Scientist: How does an antibody grip a helical surface where nonpolar side chains, which favor burial, sit among charged ones that need water or a polar partner? The site is on the mitochondrial import receptor subunit tom-20 from leotiomyceta, and the binder is an Fv, numbered sequentially along each chain.

The target sequence is MSQVAKGEALCADGSSNVDAALAFYKALKVYPQPKDLIAIYDRTVPKDVIEILAEMIALDSSLKLGSAASDAGMDSQNVE

The starting design is VH: QVQLKQSDAELVKPGASVKISCKASGYTSKYAFTHWVKQKPEQGLDWIGYISMYSGVTKYNEKFKDKVTLTADKSSSTASMHLNSLTSEDSAVYFCKRLEASDEYWGQGTTLTVSS VL: DILMTQSHKFMSTSVGDRVSITCKASQDISDSVAWYQQKPGRSPKVLIYSASTRYTGVPDRFTGSGSGTDFTLTISNVQSEDLTDYFCQQSYSYPFTFGVGTKLELK

Co-folded model of the target and the binder:
């Protein structure tokens, strides 16, 4: 099961927002176009999961997503 | 540009089942969600749930979980909603909404009338 | 469930005026609010998401504001085509919920 599919399943299950965010985070680290993947989640995944994901992104200097990853909402609003 | 086409209006008897389809045409994304929304005349909107067009994962609003089954056919870019054990309370317009990244598309609505 | 309250079912205005439609959440939902417009017999159309981000192609006379529990859709320079229904929706947690709507009508 891909990390995207795992994240979607964990999000729908609702048992652990942290585990859902972690699965999405792992997907972002290997996805060719991470900004596109973030845009998909920002409007479909509950905000409480997105807030956890944003914190994980903010702490990871290896993951470059434009502006500082202190605001995952800003990333979803950015256009190329 | 994506366009969503829903199946035609239905007139059905109580106790029957119905399937409402929502077909996407145009260039579609690998990752997309199809949400379903119920609207009764002169009333607000009820969120029914969604299905991931990528993984097939479903999430239901608890008030519809025993009424509704959502399915997806990735090869035809079609989401479907199956409603069972119909009563007059199920008479409504049903919309599909497809989310792809920052884009939002709506079907035209399908009117379901459950008549005794 | 998070209740989204639109306190006015009807609001009267005139073409050219400025009107503000309000929506209150039963708990803090950060900025996880979208605003929809719906004309009779049509599907909803998203105007604003994330409380203040205007959807592509939406005229700039529509602005969204608020955070936490209190949210506002403001329409400046109201046009005749704006005299229709408006709904707020939260996407903070499941189940996603809508306000009952506000109908904007001619004074």
């Amino acid at each position: 099961m891909s990390q995207v599919a795992k994240g979607e399943a964990l999000c729908a299950d609702g048992s652990s927002n942290v585990d859902a965010a972690l699965a999405f985070y792992k997907a972002l680290k290997v996805y060719p176009q991470p900004k596109d993947l973030i845009a998909i989640y920002d409007r479909t995944v509950p905000k409480d999961v997105i807030e956890i994901l944003a914190e994980m992104i903010a702490l990871d200097s290896s993951l470059k997503l434009g502006s500082a990853a202190s605001d995952a909402g800003m990333d979803s609003q950015n256009v190329e | 540009q994506v366009q969503l086409k829903q199946s035609d209006a239905e007139l059905v008897k109580p106790g029957a089942s119905v399937k409402i389809s929502c077909k996407a045409s145009g260039y579609t994304s690998k990752y997309a969600f199809t949400h379903w929304v119920k609207q009764k005349p002169e009333q607000g909107l009820d969120w029914i749930g969604y299905i991931s067009m990528y993984s097939g994962v479903t999430k239901y609003n608890e008030k519809f979980k025993d009424k509704v089954t959502l399915t997806a056919d990735k090869s035809s870019s079609t989401a479907s909603m199956h409603l069972n054990s119909l009563t007059s309370e199920d008479s409504a317009v049903y919309f599909c909404k497809r989310l792809e990244a920052s884009d939002e598309y709506w079907g035209q609505g399908t009117t379901l009338t459950v008549s005794s | 469930d998070i209740l989204m309250t639109q306190s006015h079912k009807f609001m009267s205005t005139s073409v050219g005026d400025r009107v503000s439609i309000t929506c209150k959440a039963s708990q803090d939902i950060s900025d996880s609010v979208a605003w929809y417009q719906q004309k009779p017999g049509r599907s909803p159309k998203v105007l604003i998401y994330s409380a203040s981000t205007r959807y592509t192609g939406v005229p700039d006379r529509f602005t969204g504001s608020g955070s936490g529990t209190d949210f506002t859709l403001t329409i400046s320079n109201v046009q005749s085509e704006d005299l229709t229904d408006y709904f707020c929706q939260q996407s903070y947690s499941y189940p996603f919920t809508f306000g009952v709507g506000t109908k904007l009508e001619l004074k």

Colleague: The structures and binding effects here are all predictions, so experiments might show something different.

Scientist: Should light-chain Y55Q, in CDR-L2, be avoided?

Colleague: No, it improves predicted binding and is carried forward. Tyrosine and glutamine both only graze target R43, so the local contacts don't explain the gain. Elsewhere, target T44 trades heavy-chain L99 for heavy-chain H35 and Y50, hydrogen bonding to the histidine. Heavy-chain Y31 loses target L37, and light-chain S32 loses target K47.

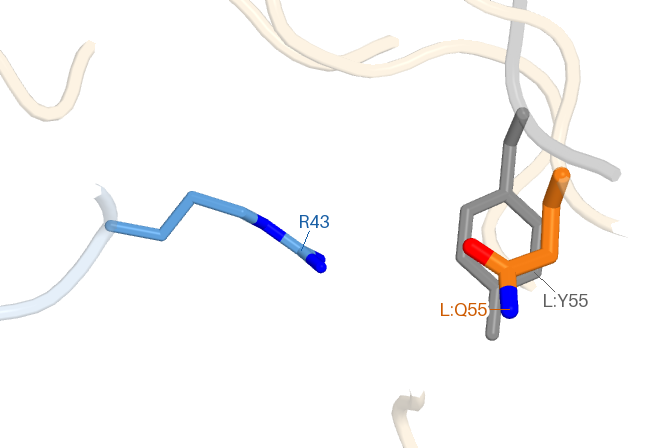
Light-chain Y55Q is shown beside target R43, with the old side chain gray, the new one orange and the target blue. The close-ups each come from a single predicted structure, whose polar contacts are dashed; the text follows the consensus of the predictions, so the two can differ.

Scientist: What's heavy-chain A101G, in CDR-H3, likely to do to binding?

Colleague: Likely nothing, so the best design so far stands. Alanine skims target A39, I40 and R43, and glycine still skims A39 and I40. The methyl group seems to contribute little.

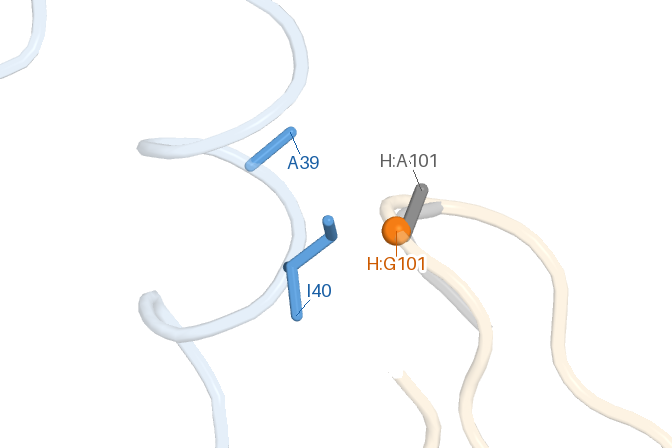
Heavy-chain A101G is shown with target A39 and I40.

Scientist: Would heavy-chain Y31F and F33Y with light-chain S93K compromise the hold on the target?

Colleague: Yes, the predicted hold weakens. In CDR-H1, F31 keeps target V4, Y31 and I40 and adds L37, while heavy-chain Y33 gains a hydrogen bond to target E8 but loses target Y41. In CDR-L3, K93 brushes target P46 and D48, where serine has no steady contact. These mostly favorable-looking changes don't account for the decline.

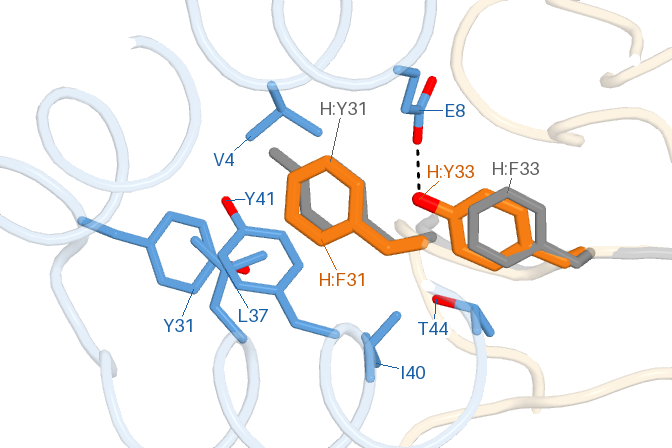
Heavy-chain Y31F and F33Y are shown with target V4, E8, Y31, L37, I40, Y41 and T44.

Scientist: Should we avoid combining heavy-chain F33W, Y54R and L99M with light-chain S91A?

Colleague: Yes, predicted binding drops sharply. In CDR-H2, R54 keeps the hydrogen bond to target S2 but gives up the ring's packing against V4 and A5. Heavy-chain W33 bonds to target E8 and loses Y41, while heavy-chain H35 and Y50 leave target T44. Heavy-chain M99 still meets target R43, and light-chain A91 gains a backbone bond to target K47. The lost packing may matter, but no substitution is isolated.

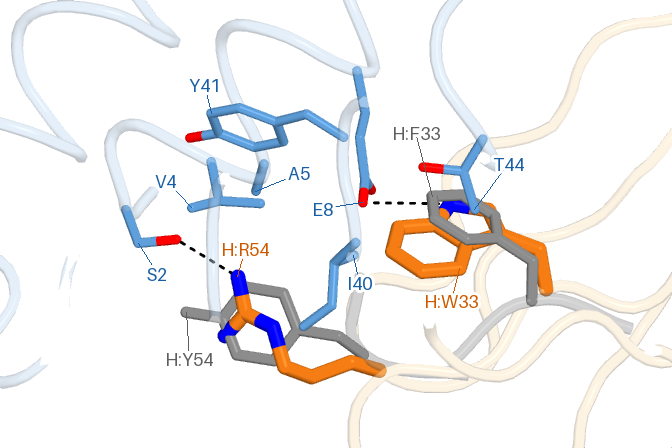
Heavy-chain F33W and Y54R are shown with target S2, V4, A5, E8, I40, Y41 and T44.

Scientist: What are heavy-chain F33Y and light-chain Y49I and S93K likely to do together?

Colleague: Probably very little, and none is kept. Heavy-chain Y33 again exchanges target Y41 for a hydrogen bond to E8, and light-chain K93 stays peripheral. Light-chain I49, in the framework, rests against target R43 as tyrosine does. That arginine gains a hydrogen bond with light-chain Y36 but also has the positive heavy-chain K97 nearby, effects that may offset each other.

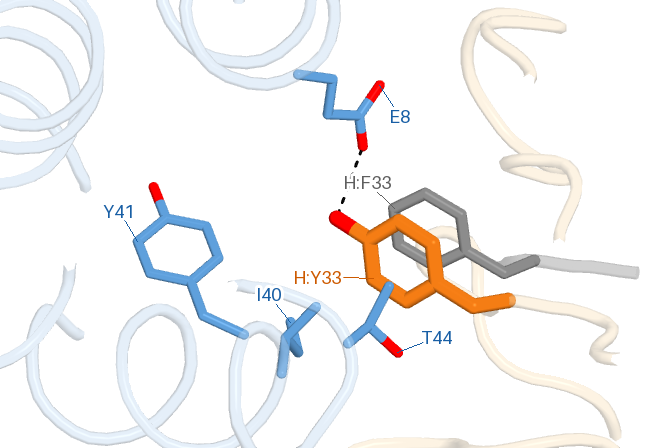
Heavy-chain F33Y is shown with target E8, I40, Y41 and T44.

Scientist: Would heavy-chain Y50F, S52D, Y54T and S55A, all in CDR-H2, loosen the grip?

Colleague: Yes, the prediction is far worse, with no reliable placement of the binder. Before the change, heavy-chain S52 and S55 hydrogen bond to target E8, heavy-chain Y54 covers target V4 and A5, and heavy-chain Y50 meets target T44. Removing the serine hydroxyls and putting an aspartate beside a glutamate is plausibly costly, though that is inferred from the old contacts alone.

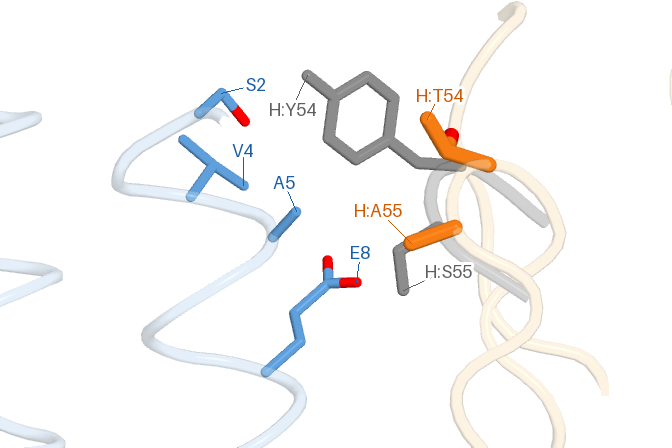
Heavy-chain Y54T and S55A are laid onto the earlier design's pose, beside target S2, V4, A5 and E8.

Scientist: Should heavy-chain F33M, H35Y and A101G be avoided as a set?

Colleague: No, they boost predicted binding and give the best design so far. In CDR-H1, M33 keeps only target T44, letting go of E8, I40 and Y41. Neighboring heavy-chain Y35 hydrogen bonds to the backbone of target T44, and heavy-chain G101 stays marginal. Heavy-chain L99 returns to that threonine as heavy-chain Y50 and light-chain Y94 and F96 leave it. Since A101G alone is neutral, the CDR-H1 pair probably matters, but I can't separate the two.

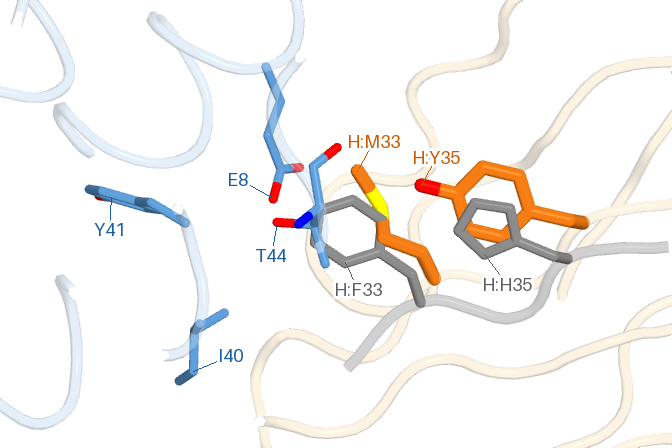
Heavy-chain F33M and H35Y are shown with target E8, I40, Y41 and T44.

Scientist: What's heavy-chain M53A likely to do?

Colleague: Likely nothing, and methionine stays. Neither side chain makes steady contact with the target, although its CDR-H2 neighbors do.

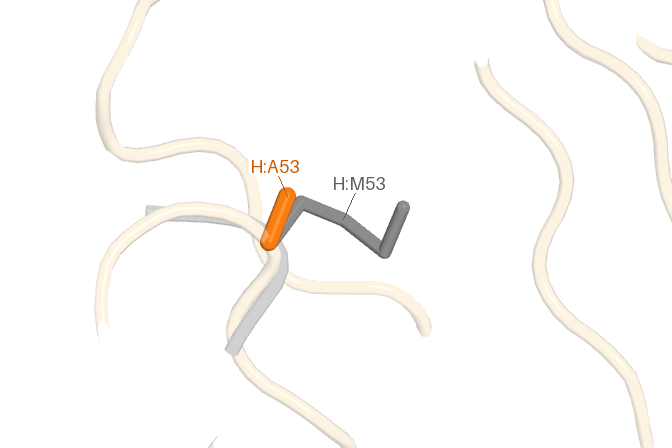
Heavy-chain M53A is shown with no target residue close enough to draw.

Scientist: Would heavy-chain Y31S compromise the hold?

Colleague: Yes, it is expected to weaken it. Tyrosine lies across target V4, Y31, L37 and I40, whereas serine scarcely reaches I40. Heavy-chain Y35 and L99 also lose their contacts with target T44. As a lone substitution, it suggests that this nonpolar patch needs a large side chain over it.

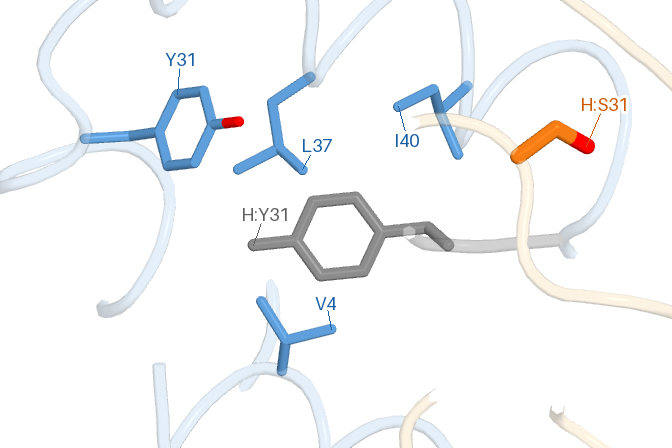
Heavy-chain Y31S is shown with target V4, Y31, L37 and I40.

Scientist: Should heavy-chain S55K be avoided?

Colleague: Yes, predicted binding falls steeply. Lysine keeps the contact with target A5 but loses serine's hydrogen bond to target E8, and no salt bridge replaces it. Opposite charges need suitable geometry to pair, and lysine is probably too long for a spot where a short hydroxyl fits.

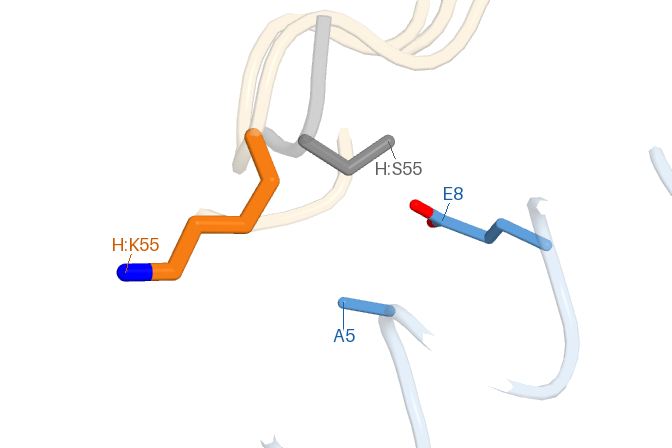
Heavy-chain S55K is shown with target A5 and E8.

Scientist: What are heavy-chain Y31F and Y50N with light-chain Y94L likely to do?

Colleague: Likely diminish binding greatly. Heavy-chain F31 covers the same patch, light-chain L94 keeps target P46, and heavy-chain N50 loses only glancing contacts with target E8 and A12. Elsewhere, heavy-chain Y35 and L99 lose target T44, and light-chain S30 loses target K47. The rings at heavy-chain 50 and light-chain 94 may support their surroundings, but the direct contacts explain little.

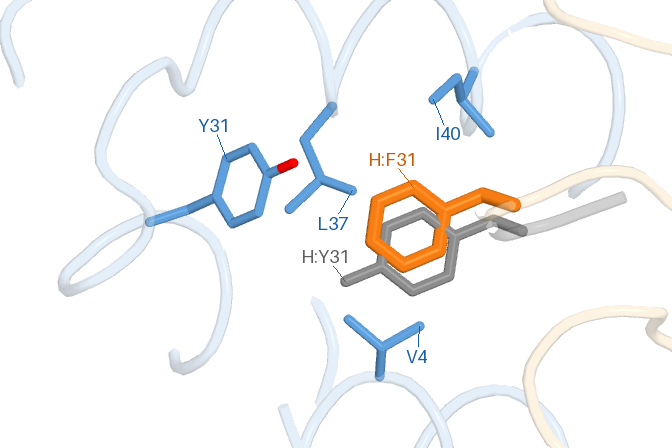
Heavy-chain Y31F is shown with target V4, Y31, L37 and I40.

Scientist: Would heavy-chain M33N and Y35H with light-chain S91G weaken the grip?

Colleague: Yes, it is predicted to weaken. Heavy-chain N33 only grazes target T44, where methionine packs, and heavy-chain H35 lacks tyrosine's bond to that residue's backbone. Light-chain G91 keeps its backbone bond to target K47, which needs no side chain. Poorer contact around target T44 is a reasonable explanation, though glycine's flexibility could contribute.

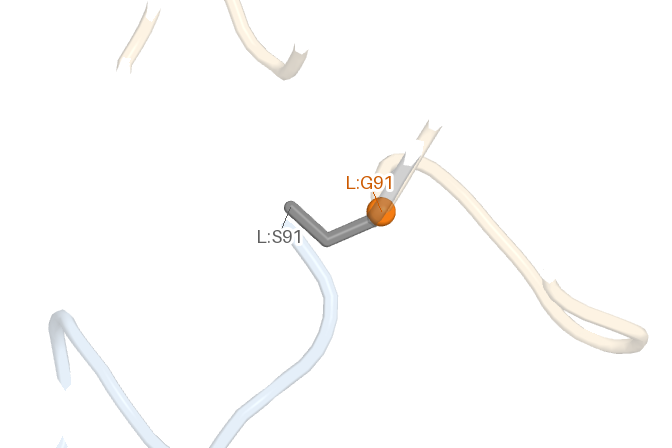
Light-chain S91G is shown with no target residue close enough to draw.

Scientist: Should heavy-chain G101Y with light-chain D31F, S91Y and Y94N be avoided?

Colleague: Yes, predicted binding is far poorer, and the binder's position becomes uncertain, so I can't assign new contacts. Light-chain D31F removes the CDR-L1 charge that pairs with target K47, and light-chain Y94N removes the ring against target P46. The new tyrosines may also crowd places held by small residues.

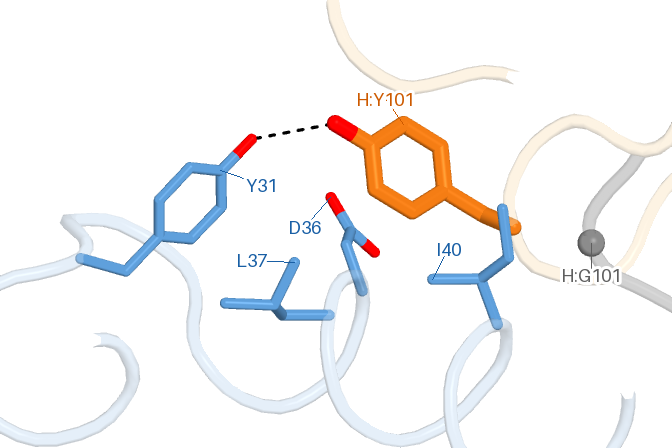
Heavy-chain G101Y is shown with target Y31, D36, L37 and I40.

Scientist: What's a step with heavy-chain Y31F and M33Y plus light-chain Q55Y and Y92W likely to do?

Colleague: Likely enhance binding, making this the best design so far. In CDR-L3, W92 keeps the backbone bonds and packing with target K47 and D48. Its broader ring lies against target E51, whose hydrogen bond passes from the old tyrosine to light-chain S30. Heavy-chain Y33 keeps target T44 and adds packing and a hydrogen bond to E8, although heavy-chain Y35 loses its bond to the target backbone. Heavy-chain F31 and the restored light-chain Y55 keep their predecessors' contacts. The gain belongs to the combination.

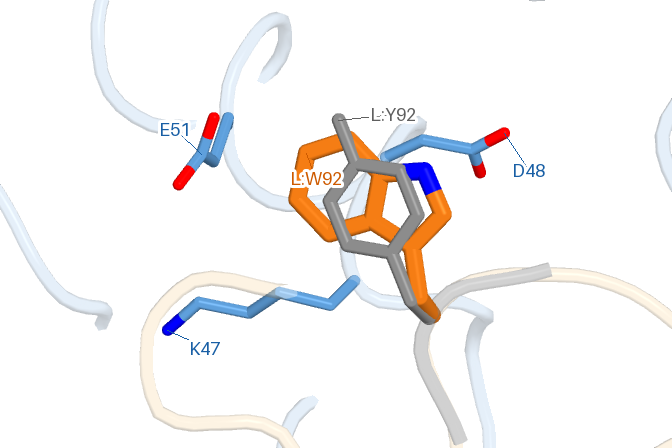
Light-chain Y92W is shown with target K47, D48 and E51.

Scientist: Would light-chain S93T compromise the hold?

Colleague: Unlikely; the predicted hold stays about the same, so serine remains. Serine brushes target P46 and D48, while threonine hydrogen bonds to D48. That bond may do little more than replace one with water.

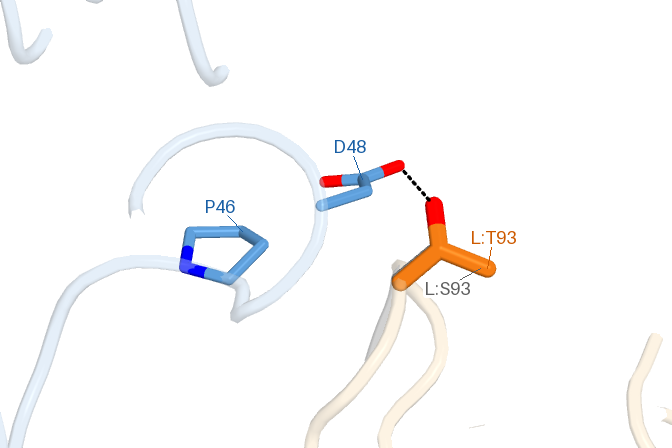
Light-chain S93T is shown with target P46 and D48.

Scientist: Which design comes out best overall?

Colleague: The one with heavy-chain Y31F, F33Y, H35Y and A101G and light-chain Y92W relative to the start. Its predicted binding is far better than the starting design's, and its interface is modelled with confidence.

Its sequence is VH: QVQLKQSDAELVKPGASVKISCKASGYTSKFAYTYWVKQKPEQGLDWIGYISMYSGVTKYNEKFKDKVTLTADKSSSTASMHLNSLTSEDSAVYFCKRLEGSDEYWGQGTTLTVSS VL: DILMTQSHKFMSTSVGDRVSITCKASQDISDSVAWYQQKPGRSPKVLIYSASTRYTGVPDRFTGSGSGTDFTLTISNVQSEDLTDYFCQQSWSYPFTFGVGTKLELK

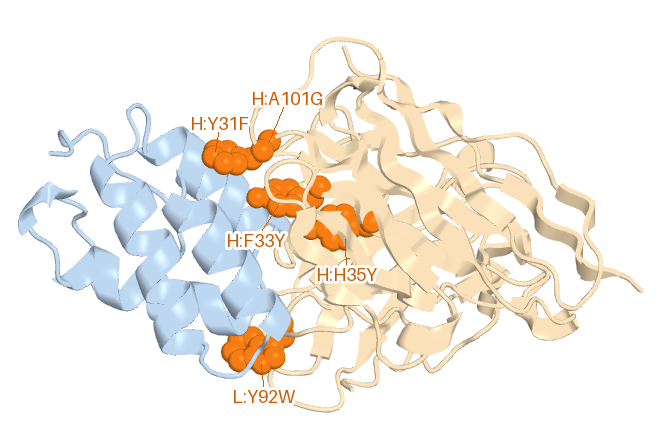
The final complex is shown with the target pale blue, the binder pale orange and the side chains that differ from the start as orange spheres.

Scientist: So what does this target want from a binder?

Colleague: The predictions favor an aromatic ring at heavy-chain 31 over target V4, Y31, L37 and I40, and another at heavy-chain 54 against target V4 and A5. Target E8 suits short hydroxyl donors at heavy-chain 52 and 55. Heavy-chain 33 should reach target T44, and tyrosine there also bonds to E8, though it accompanies a gain in only one combination.

The favored design pairs heavy-chain E104 with target R43 and light-chain D31 with target K47. The backbone at light-chain 91 and 92 bonds to that of target K47 and D48, with a broad ring at 92, while rings at light-chain 94 and 96 cover target P46.

The clearest things to avoid are serine at heavy-chain 31 and lysine at heavy-chain 55. Less directly, the predictions argue against an acid beside target E8, bulk at heavy-chain 101 or light-chain 91, and stripping rings from heavy-chain 50 and 54 or light-chain 94. An added hydrogen bond alone is no assurance of better predicted binding.